Variants of an antibody Fv against a Bacillota transcriptional repressor

The target was a transcriptional repressor from Bacillota: MISLKDLKKKVKENGYKLTPQRKAILKVLIGHNKHFISAEDILKETIKIYPNLNITTIYRNLEILEDINMLHKTKDNNTALYCLICEESHHHHIICKICGKTEIIDFCPLKKFSDLVKEKNFILTDHKIELYGYCEDCKKDLNP

The starting antibody Fv, numbered sequentially along its heavy (H:) and light (L:) chains, was: VH: QITLKESGPTLVKPTQTLTLTCTVSGFDMTKVDFHWIRQPPGKALEWLGVIWLSGDKDYNAAFMSRLTITKDNSKNQVVLTMNNMDPVDTATYYCARFDRWRHKMDYWGQGTLVTVSS VL: DIQMTQSPSSLSASVGDRVTITCKASQDIFRQVAWYQQKPGKAPKLLIYDIRFRNTGVPDRFSGSGYGTDFTFTISSLQPEDIATYFCQQIYEPPHTFGQGTKLEIK

Predicted starting complex, target first:
């Protein structure tokens, strides 16, 4: 489980204050662990805990949490989506196209790509790999 | 094969300290959280505490003053210590792991019944 | 502490029936619910986690739904081997409390 205690500790260790707004945002992110969620849906849930919070405050906090490596960010049709990082290791993800469920793929083909890039006289500095599919439960809804 | 097994005394006298050991195998115990849960005979499951992946702990407030959870990665062991036992603490005690990556409490020990009586 | 209230406390149904068990959390736990089966003398066995996802090897007749505070566990067609007590658990925050259980029997 991801604990709020662990998240609070990581925020403090990176020099950021634990405001009531930030605590509320962390509570929502834990509630949606293993699922990508939009800033708008985070706002919708967070205002149930801390009223009078706006989307600007959400984006500022998401940016901070991303900068300290607490969030994984992706896009779906020009909408930014966010998910808690539960491990520090270099992993790739598979994302269910229907429900947003995310699983870690414990395999990285970086060595193979590094060799291919070297053949093109480039130096590989960064990569971004995201996989999409259907989880077992959503797979049933695809086949009549 | 993933296994967890609770071991320790089956009979404890009131006021004594209970020590239970959960011995694990078949997985890397540094990658999971460990929970202790008990079940009094014929009653609901009662969550006692957790030792997190980080080594930090959280305890149920009802037991916090007399409960300690530790782990020893070199021995593949997670240990529950509970001071000042009372007959109401008679229960089956379980250890369970939580896989953070798969987000589920998928493996439990078989449990060990601890009876607290004179 | 978050209280998990199960309903009903006991249930009797026939083989082939649809069985529904509900669990209500005393505060918003979002998606953070799990469902367990426990047979007499045995440890709980995880069936459903994260609202609706079946654990490895769990038959398709077991399902879950809900969000926030109201959760439902369903057995679509009851089988004789499904005689057990069923528990919900919130995994949102410590203490990770359980429902009081639902004892399921076959008529």
């Amino acid at each position: 489980m991801i604990s709020l205690k662990d998240l609070k500790k990581k925020v403090k260790e990176n020099g950021y204050k634990l405001t009531p707004q930030r605590k509320a945002i962390l509570k929502v992110l834990i509630g949606h662990n293993k699922h990508f969620i939009s800033a708008e849906d985070i706002l919708k849930e967070t205002i149930k805990i801390y009223p009078n919070l706006n989307i600007t405050t959400i984006y500022r906090n998401l940016e901070i949490l991303e900068d300290i490596n607490m969030l994984h960010k992706t896009k779906d049709n020009n909408t930014a989506l966010y998910c808690l990082i539960c491990e520090e290791s270099h992993h790739h993800h598979i994302i269910c196209k229907i429900c947003g469920k995310t699983e870690i793929i414990d395999f990285c083909p970086l060595k193979k790509f590094s060799d291919l890039v070297k053949e093109k006289n480039f130096i590989l500095t960064d990569h971004k790999i995201e996989l999409y599919g259907y989880c077992e439960d959503c797979k049933k809804d695809l086949n009549p | 094969q993933i296994t967890l097994k609770e071991s320790g005394p089956t009979l404890v006298k009131p006021t004594q300290t209970l020590t239970l050991t959960c011995t694990v195998s078949g997985f890397d115990m540094t990658k999971v959280d460990f929970h202790w849960i008990r079940q009094p005979p014929g009653k609901a499951l009662e969550w006692l505490g957790v030792i997190w992946l980080s080594g930090d702990k959280d305890y149920n407030a009802a037991f916090m003053s007399r409960l300690t959870i530790t782990k020893d990665n070199s021995k593949n062991q997670v240990v529950l210590t509970m001071n000042n036992m009372d007959p109401v603490d008679t229960a089956t005690y379980y250890c369970a792991r939580f896989d953070r990556w798969r987000h589920k409490m998928d493996y439990w020990g078989q449990g060990t019944l601890v009876t607290v009586s004179s | 502490d978050i209280q998990m209230t199960q309903s009903p406390s006991s249930l009797s149904a026939s083989v082939g029936d649809r069985v529904t068990i509900t669990c209500k959390a005393s505060q918003d736990i979002f998606r953070q619910v799990a469902w367990y089966q426990q047979k007499p003398g045995k440890a709980p066995k995880l069936l459903i986690y994260d609202i609706r996802f079946r654990n490895t090897g769990v038959p398709d007749r077991f399902s879950g739904s809900g969000y926030g505070t109201d959760f439902t566990f369903t057995i679509s067609s009851l089988q004789p081997e499904d005689i057990a007590t069923y528990f919900c658990q919130q995994i949102y925050e410590p203490p990770h409390t359980f429902g009081q259980g639902t004892k399921l029997e076959i008529k």

All structures and binding outcomes here were estimated by computation, and none has been measured.

The first trial was L:F30L, in CDR-L1, where the phenylalanine lay against V28, G31 and E45 in the target's helices (target residues carry no prefix). Relative to the starting design, the incumbent, predicted binding deteriorated sharply. No reliable model of the complex emerged, so the leucine's contacts were unknown. This surface may have needed a broad, flat ring.

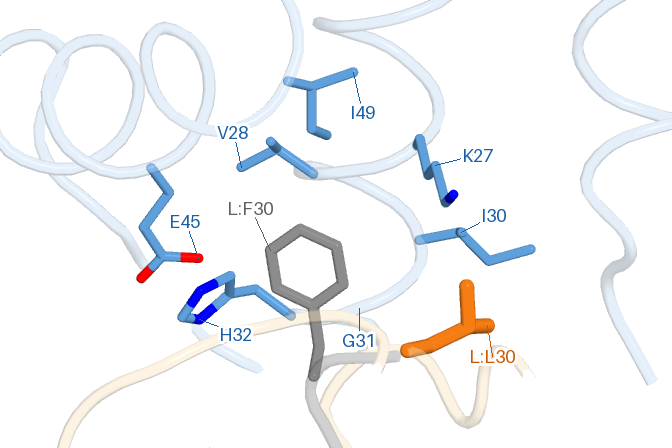
L:F30L, with the old side chain in gray, the new one in orange, and target residues including V28, G31 and E45 in blue. These views use one predicted model apiece and draw its polar contacts as dashes; the discussion ignores those that don't recur across predictions.

L:Y92R replaced a CDR-L3 tyrosine that hydrogen-bonded to the backbone of K27 and rested on K27, I30 and G31. When it was applied, expected binding fell steeply. The arginine could not be placed with confidence. A flexible cation was probably a poor substitute for a ring covering I30 and G31, especially beside a lysine.

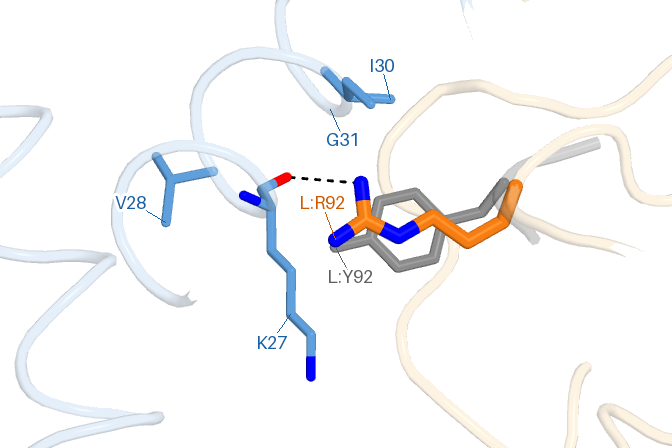
L:Y92R with target residues K27, V28, I30 and G31.

L:F30H exchanged the phenyl ring over V28, G31 and E45 for an imidazole. The computed effect on binding was strongly unfavorable, and the bound arrangement was again uncertain. Since leucine had kept hydrophobicity and histidine aromaticity, the position seemed to require both, or the full size of phenylalanine.

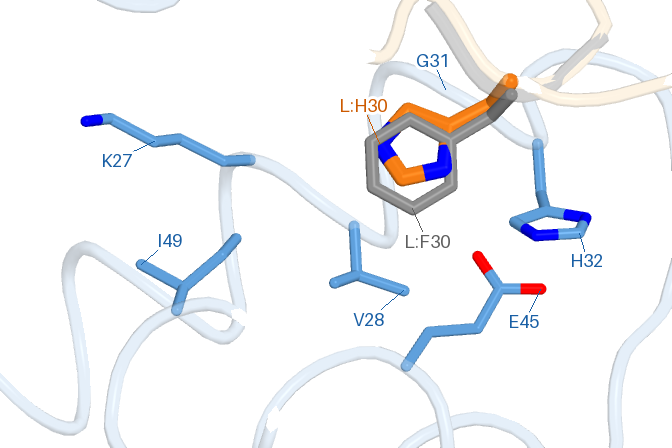
L:F30H with target residues V28, G31, H32 and E45.

L:H96L altered a CDR-L3 histidine that touched M1, the target's N-terminal residue. The Fv ended up binding better in the prediction, and this variant became the incumbent. Leucine kept the contact with M1, L:P94 joined it there, and L:F30 gained contact with the target's H32. A nonpolar side chain probably made a better neighbor for methionine than the polar imidazole had.

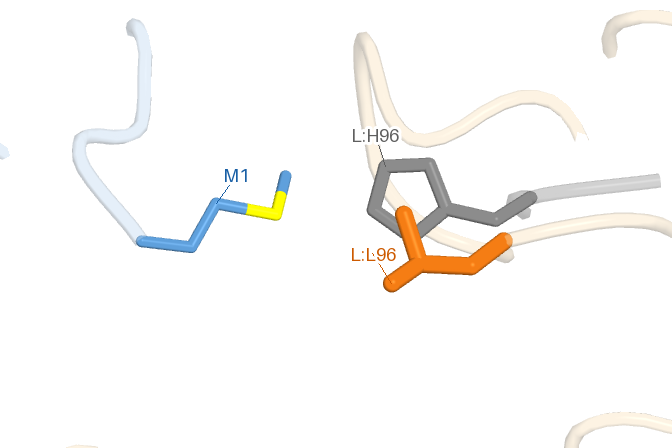
L:H96L with target residue M1.

L:Y49W enlarged a framework tyrosine that only grazed K101 and E103, on a target strand. Following the mutation, modelled binding was reduced, and the tyrosine stayed. The tryptophan did settle against K101, so added contact was not enough in itself. The contacts left the loss unexplained.

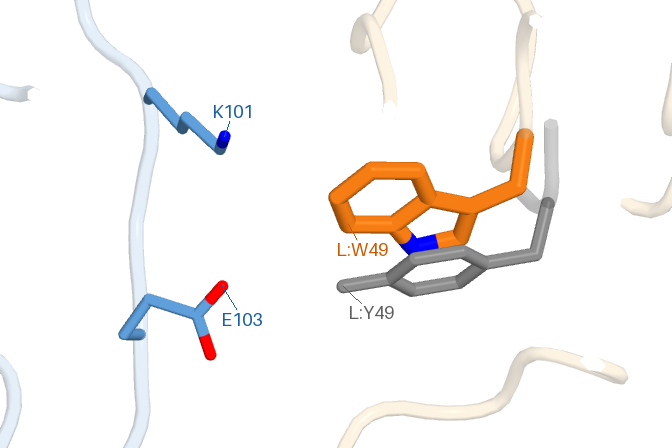
L:Y49W with target residues K101 and E103.

L:R31T shortened a CDR-L1 arginine that shared a backbone hydrogen bond with G31, lay along the target's H32 and H35, and hydrogen-bonded to H35. Relative to the incumbent, predicted binding deteriorated. Threonine kept the backbone bond and added another hydrogen bond to G31, but engaged neither histidine. Despite some new packing elsewhere, the hydrogen bonds from L:D50 to H35 and from L:Q32 to the I30 backbone also disappeared. The arginine may therefore have helped to position its neighbors.

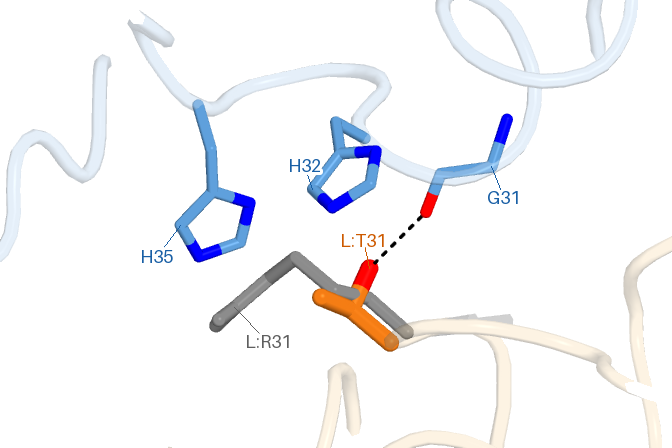
L:R31T with target residues G31, H32 and H35.

L:L96I swapped the recently adopted leucine, which touched M1, for its isomer. When it was applied, expected binding stayed about level, and leucine was retained. Isoleucine also met M1, while H:H103 gained contact with N33 and K34. Nonpolar character apparently mattered more here than the position of the branch.

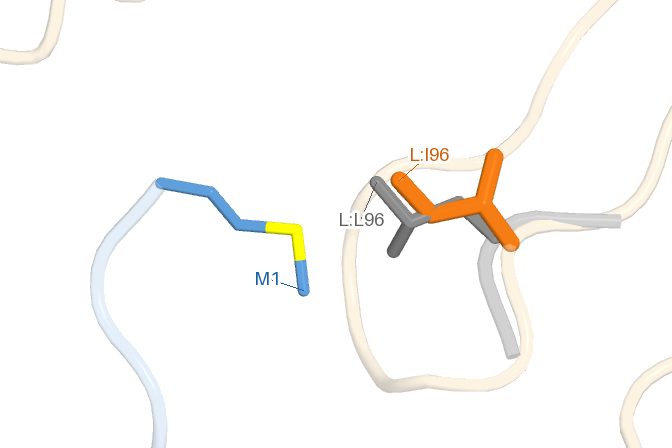
L:L96I with target residue M1.

H:W101N replaced a CDR-H3 tryptophan whose backbone hydrogen-bonded to K34 and whose bulk spread over the target's C86, E87, S89, H91 and I104. The computed effect on binding was favorable, and the mutation was carried forward. Asparagine preserved the bond to K34 but leaned only on E87 and I104, and L:F30 lost its contact with H32. The indole may have fitted this largely polar patch awkwardly, although the contacts alone did not explain the gain.

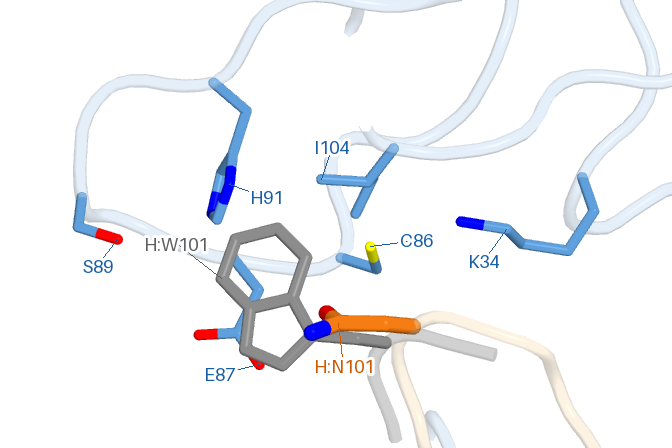
H:W101N with target residues K34, C86, E87, S89, H91 and I104.

H:N101S trimmed the same position further, removing the amide beside E87 and I104. The Fv was predicted to bind about as well as before, so asparagine remained. Serine held only the backbone bond to K34. That bond, common to all three residues, seemed to be the useful feature, and side-chain packing appeared dispensable.

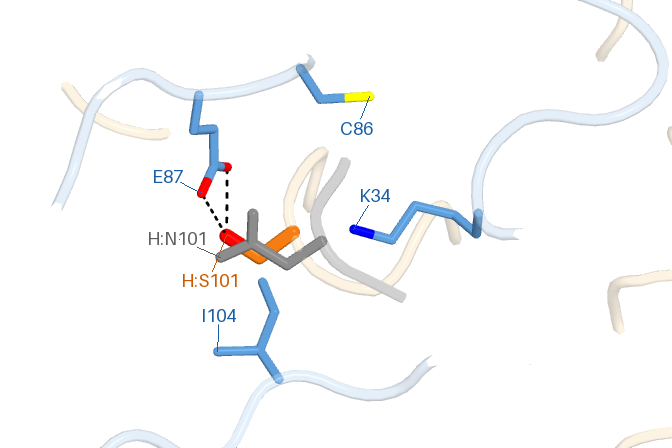
H:N101S with target residues K34, E87 and I104.

L:F53S removed a CDR-L2 ring that pressed against the target's H35, K101 and C135. Following the mutation, modelled binding was enhanced, and the serine entered the incumbent. It hydrogen-bonded to K101, while the salt bridges from L:D50 to K101 and from L:D60 to K140 dropped out of this model. A small hydroxyl plausibly suited the charged lysine better than a bulky hydrophobe did.

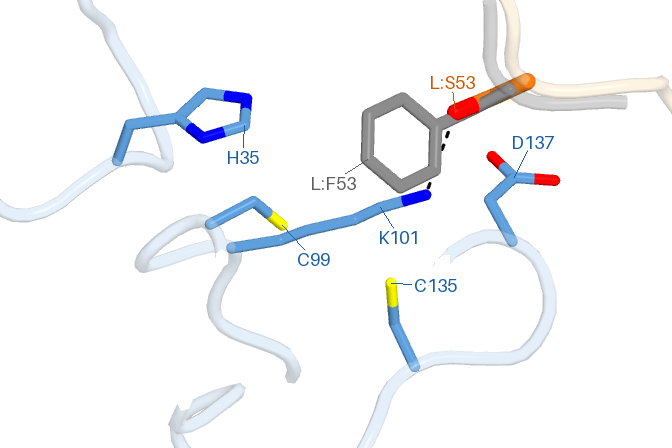
L:F53S with target residues H35, K101, C135 and D137.

H:H103N changed a CDR-H3 histidine that merely brushed M1, N33 and K34. Relative to the incumbent, predicted binding improved, and the mutation was kept. Asparagine sat just as loosely beside the same residues, so the contacts offered no reason for the gain.

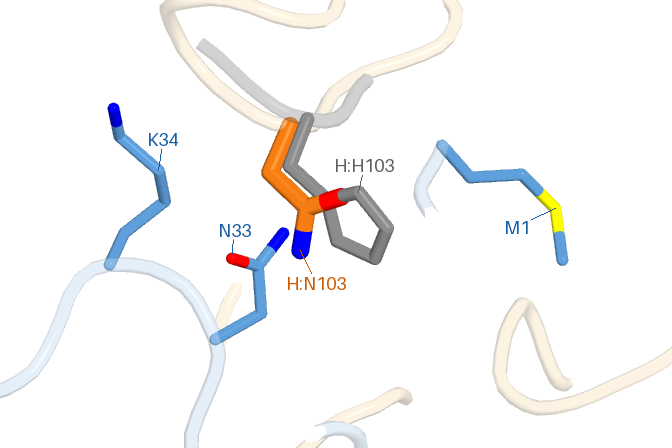
H:H103N with target residues M1, N33 and K34.

H:W52P put proline in place of a CDR-H2 tryptophan that covered M1 and S3. When it was applied, expected binding stayed roughly flat, and the incumbent stood. Proline made no lasting contact with the target, and the salt bridge from H:D58 to K5 vanished. These interactions presumably contributed less than their appearance suggested.

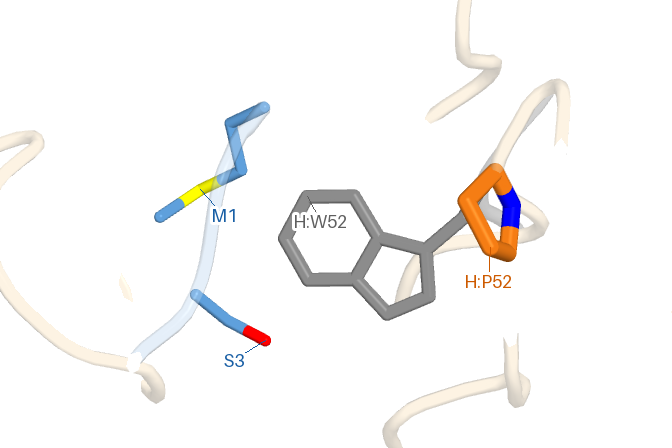
H:W52P with target residues M1 and S3.

L:R31Q substituted a neutral amide for the arginine that engaged the target's G31, H32 and H35. The computed effect on binding was strongly unfavorable. Glutamine kept the backbone bond to G31 and hydrogen-bonded to both histidines, yet, as with threonine, the bonds from L:D50 to H35 and from L:Q32 to I30 were lost. In the heavy chain, H:D33 gave up its bond to the M1 backbone, H:N103 gained one, and the H:K57 backbone bonded to K5. Both replacements suggested that arginine's charge or reach organized the surrounding network, though why glutamine cost so much was unclear.

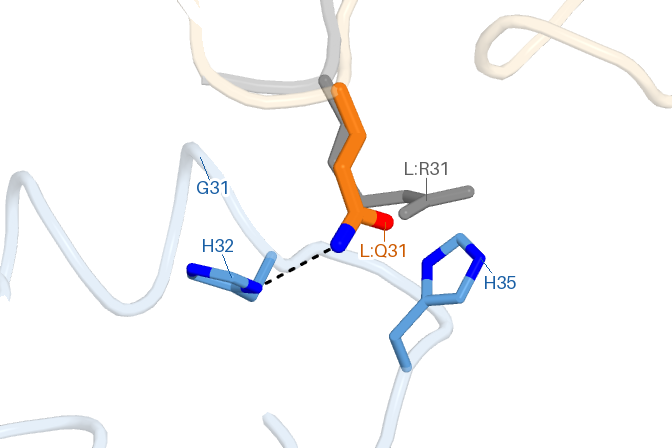
L:R31Q with target residues G31, H32 and H35.

L:R52K altered a CDR-L2 arginine that lay against D137, hydrogen-bonded to its backbone and formed a salt bridge with D141. The Fv ended up with about the same predicted binding, and arginine was retained. Lysine still touched D137 but made neither polar interaction, while H:R102 gained a salt bridge with D106. Either the lost interactions were worth little or the new one offset them.

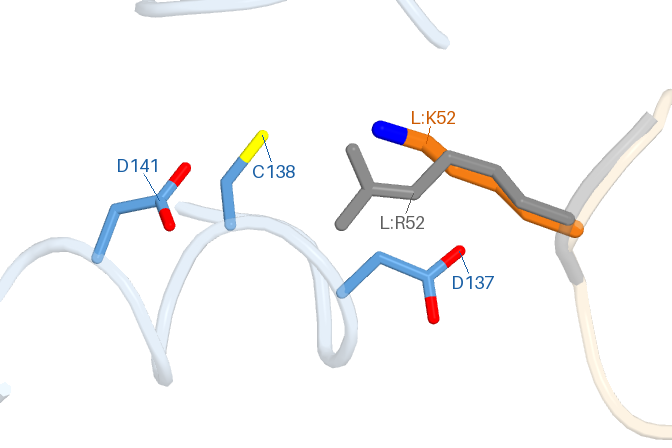
L:R52K with target residues D137, C138 and D141.

The best design overall carried L:H96L + H:W101N + L:F53S + H:H103N, had a confidently modelled interface, and was predicted to bind far better than the start. Its sequence was: VH: QITLKESGPTLVKPTQTLTLTCTVSGFDMTKVDFHWIRQPPGKALEWLGVIWLSGDKDYNAAFMSRLTITKDNSKNQVVLTMNNMDPVDTATYYCARFDRNRNKMDYWGQGTLVTVSS VL: DIQMTQSPSSLSASVGDRVTITCKASQDIFRQVAWYQQKPGKAPKLLIYDIRSRNTGVPDRFSGSGYGTDFTFTISSLQPEDIATYFCQQIYEPPLTFGQGTKLEIK

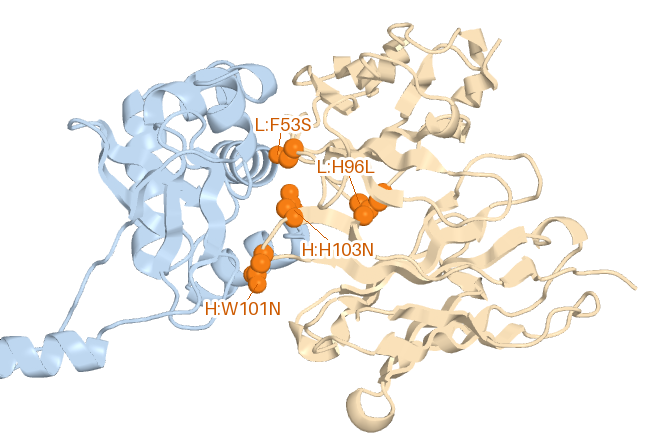
The final complex, with the target in pale blue, the Fv in pale orange, and the side chains that differ from the start as orange spheres.

Taken together, the predictions favored a light chain that gripped the target from K27 to H35. That grip depended on the large aromatic rings of L:F30 and L:Y92 around G31, and on the arginine L:R31, which held H35 together with L:D50. Against M1, they favored an aliphatic side chain at L:96, either leucine or isoleucine. Small polar residues did better than rings at L:53 beside K101, at H:101 beside K34, and at H:103. H:52 and L:52 each tolerated the one substitution tried. The changes the predictions argued against were replacing the rings around G31, putting a shorter, neutral residue at L:31, and enlarging L:Y49 to tryptophan. On this target, a wider area of contact was an unreliable guide to predicted binding.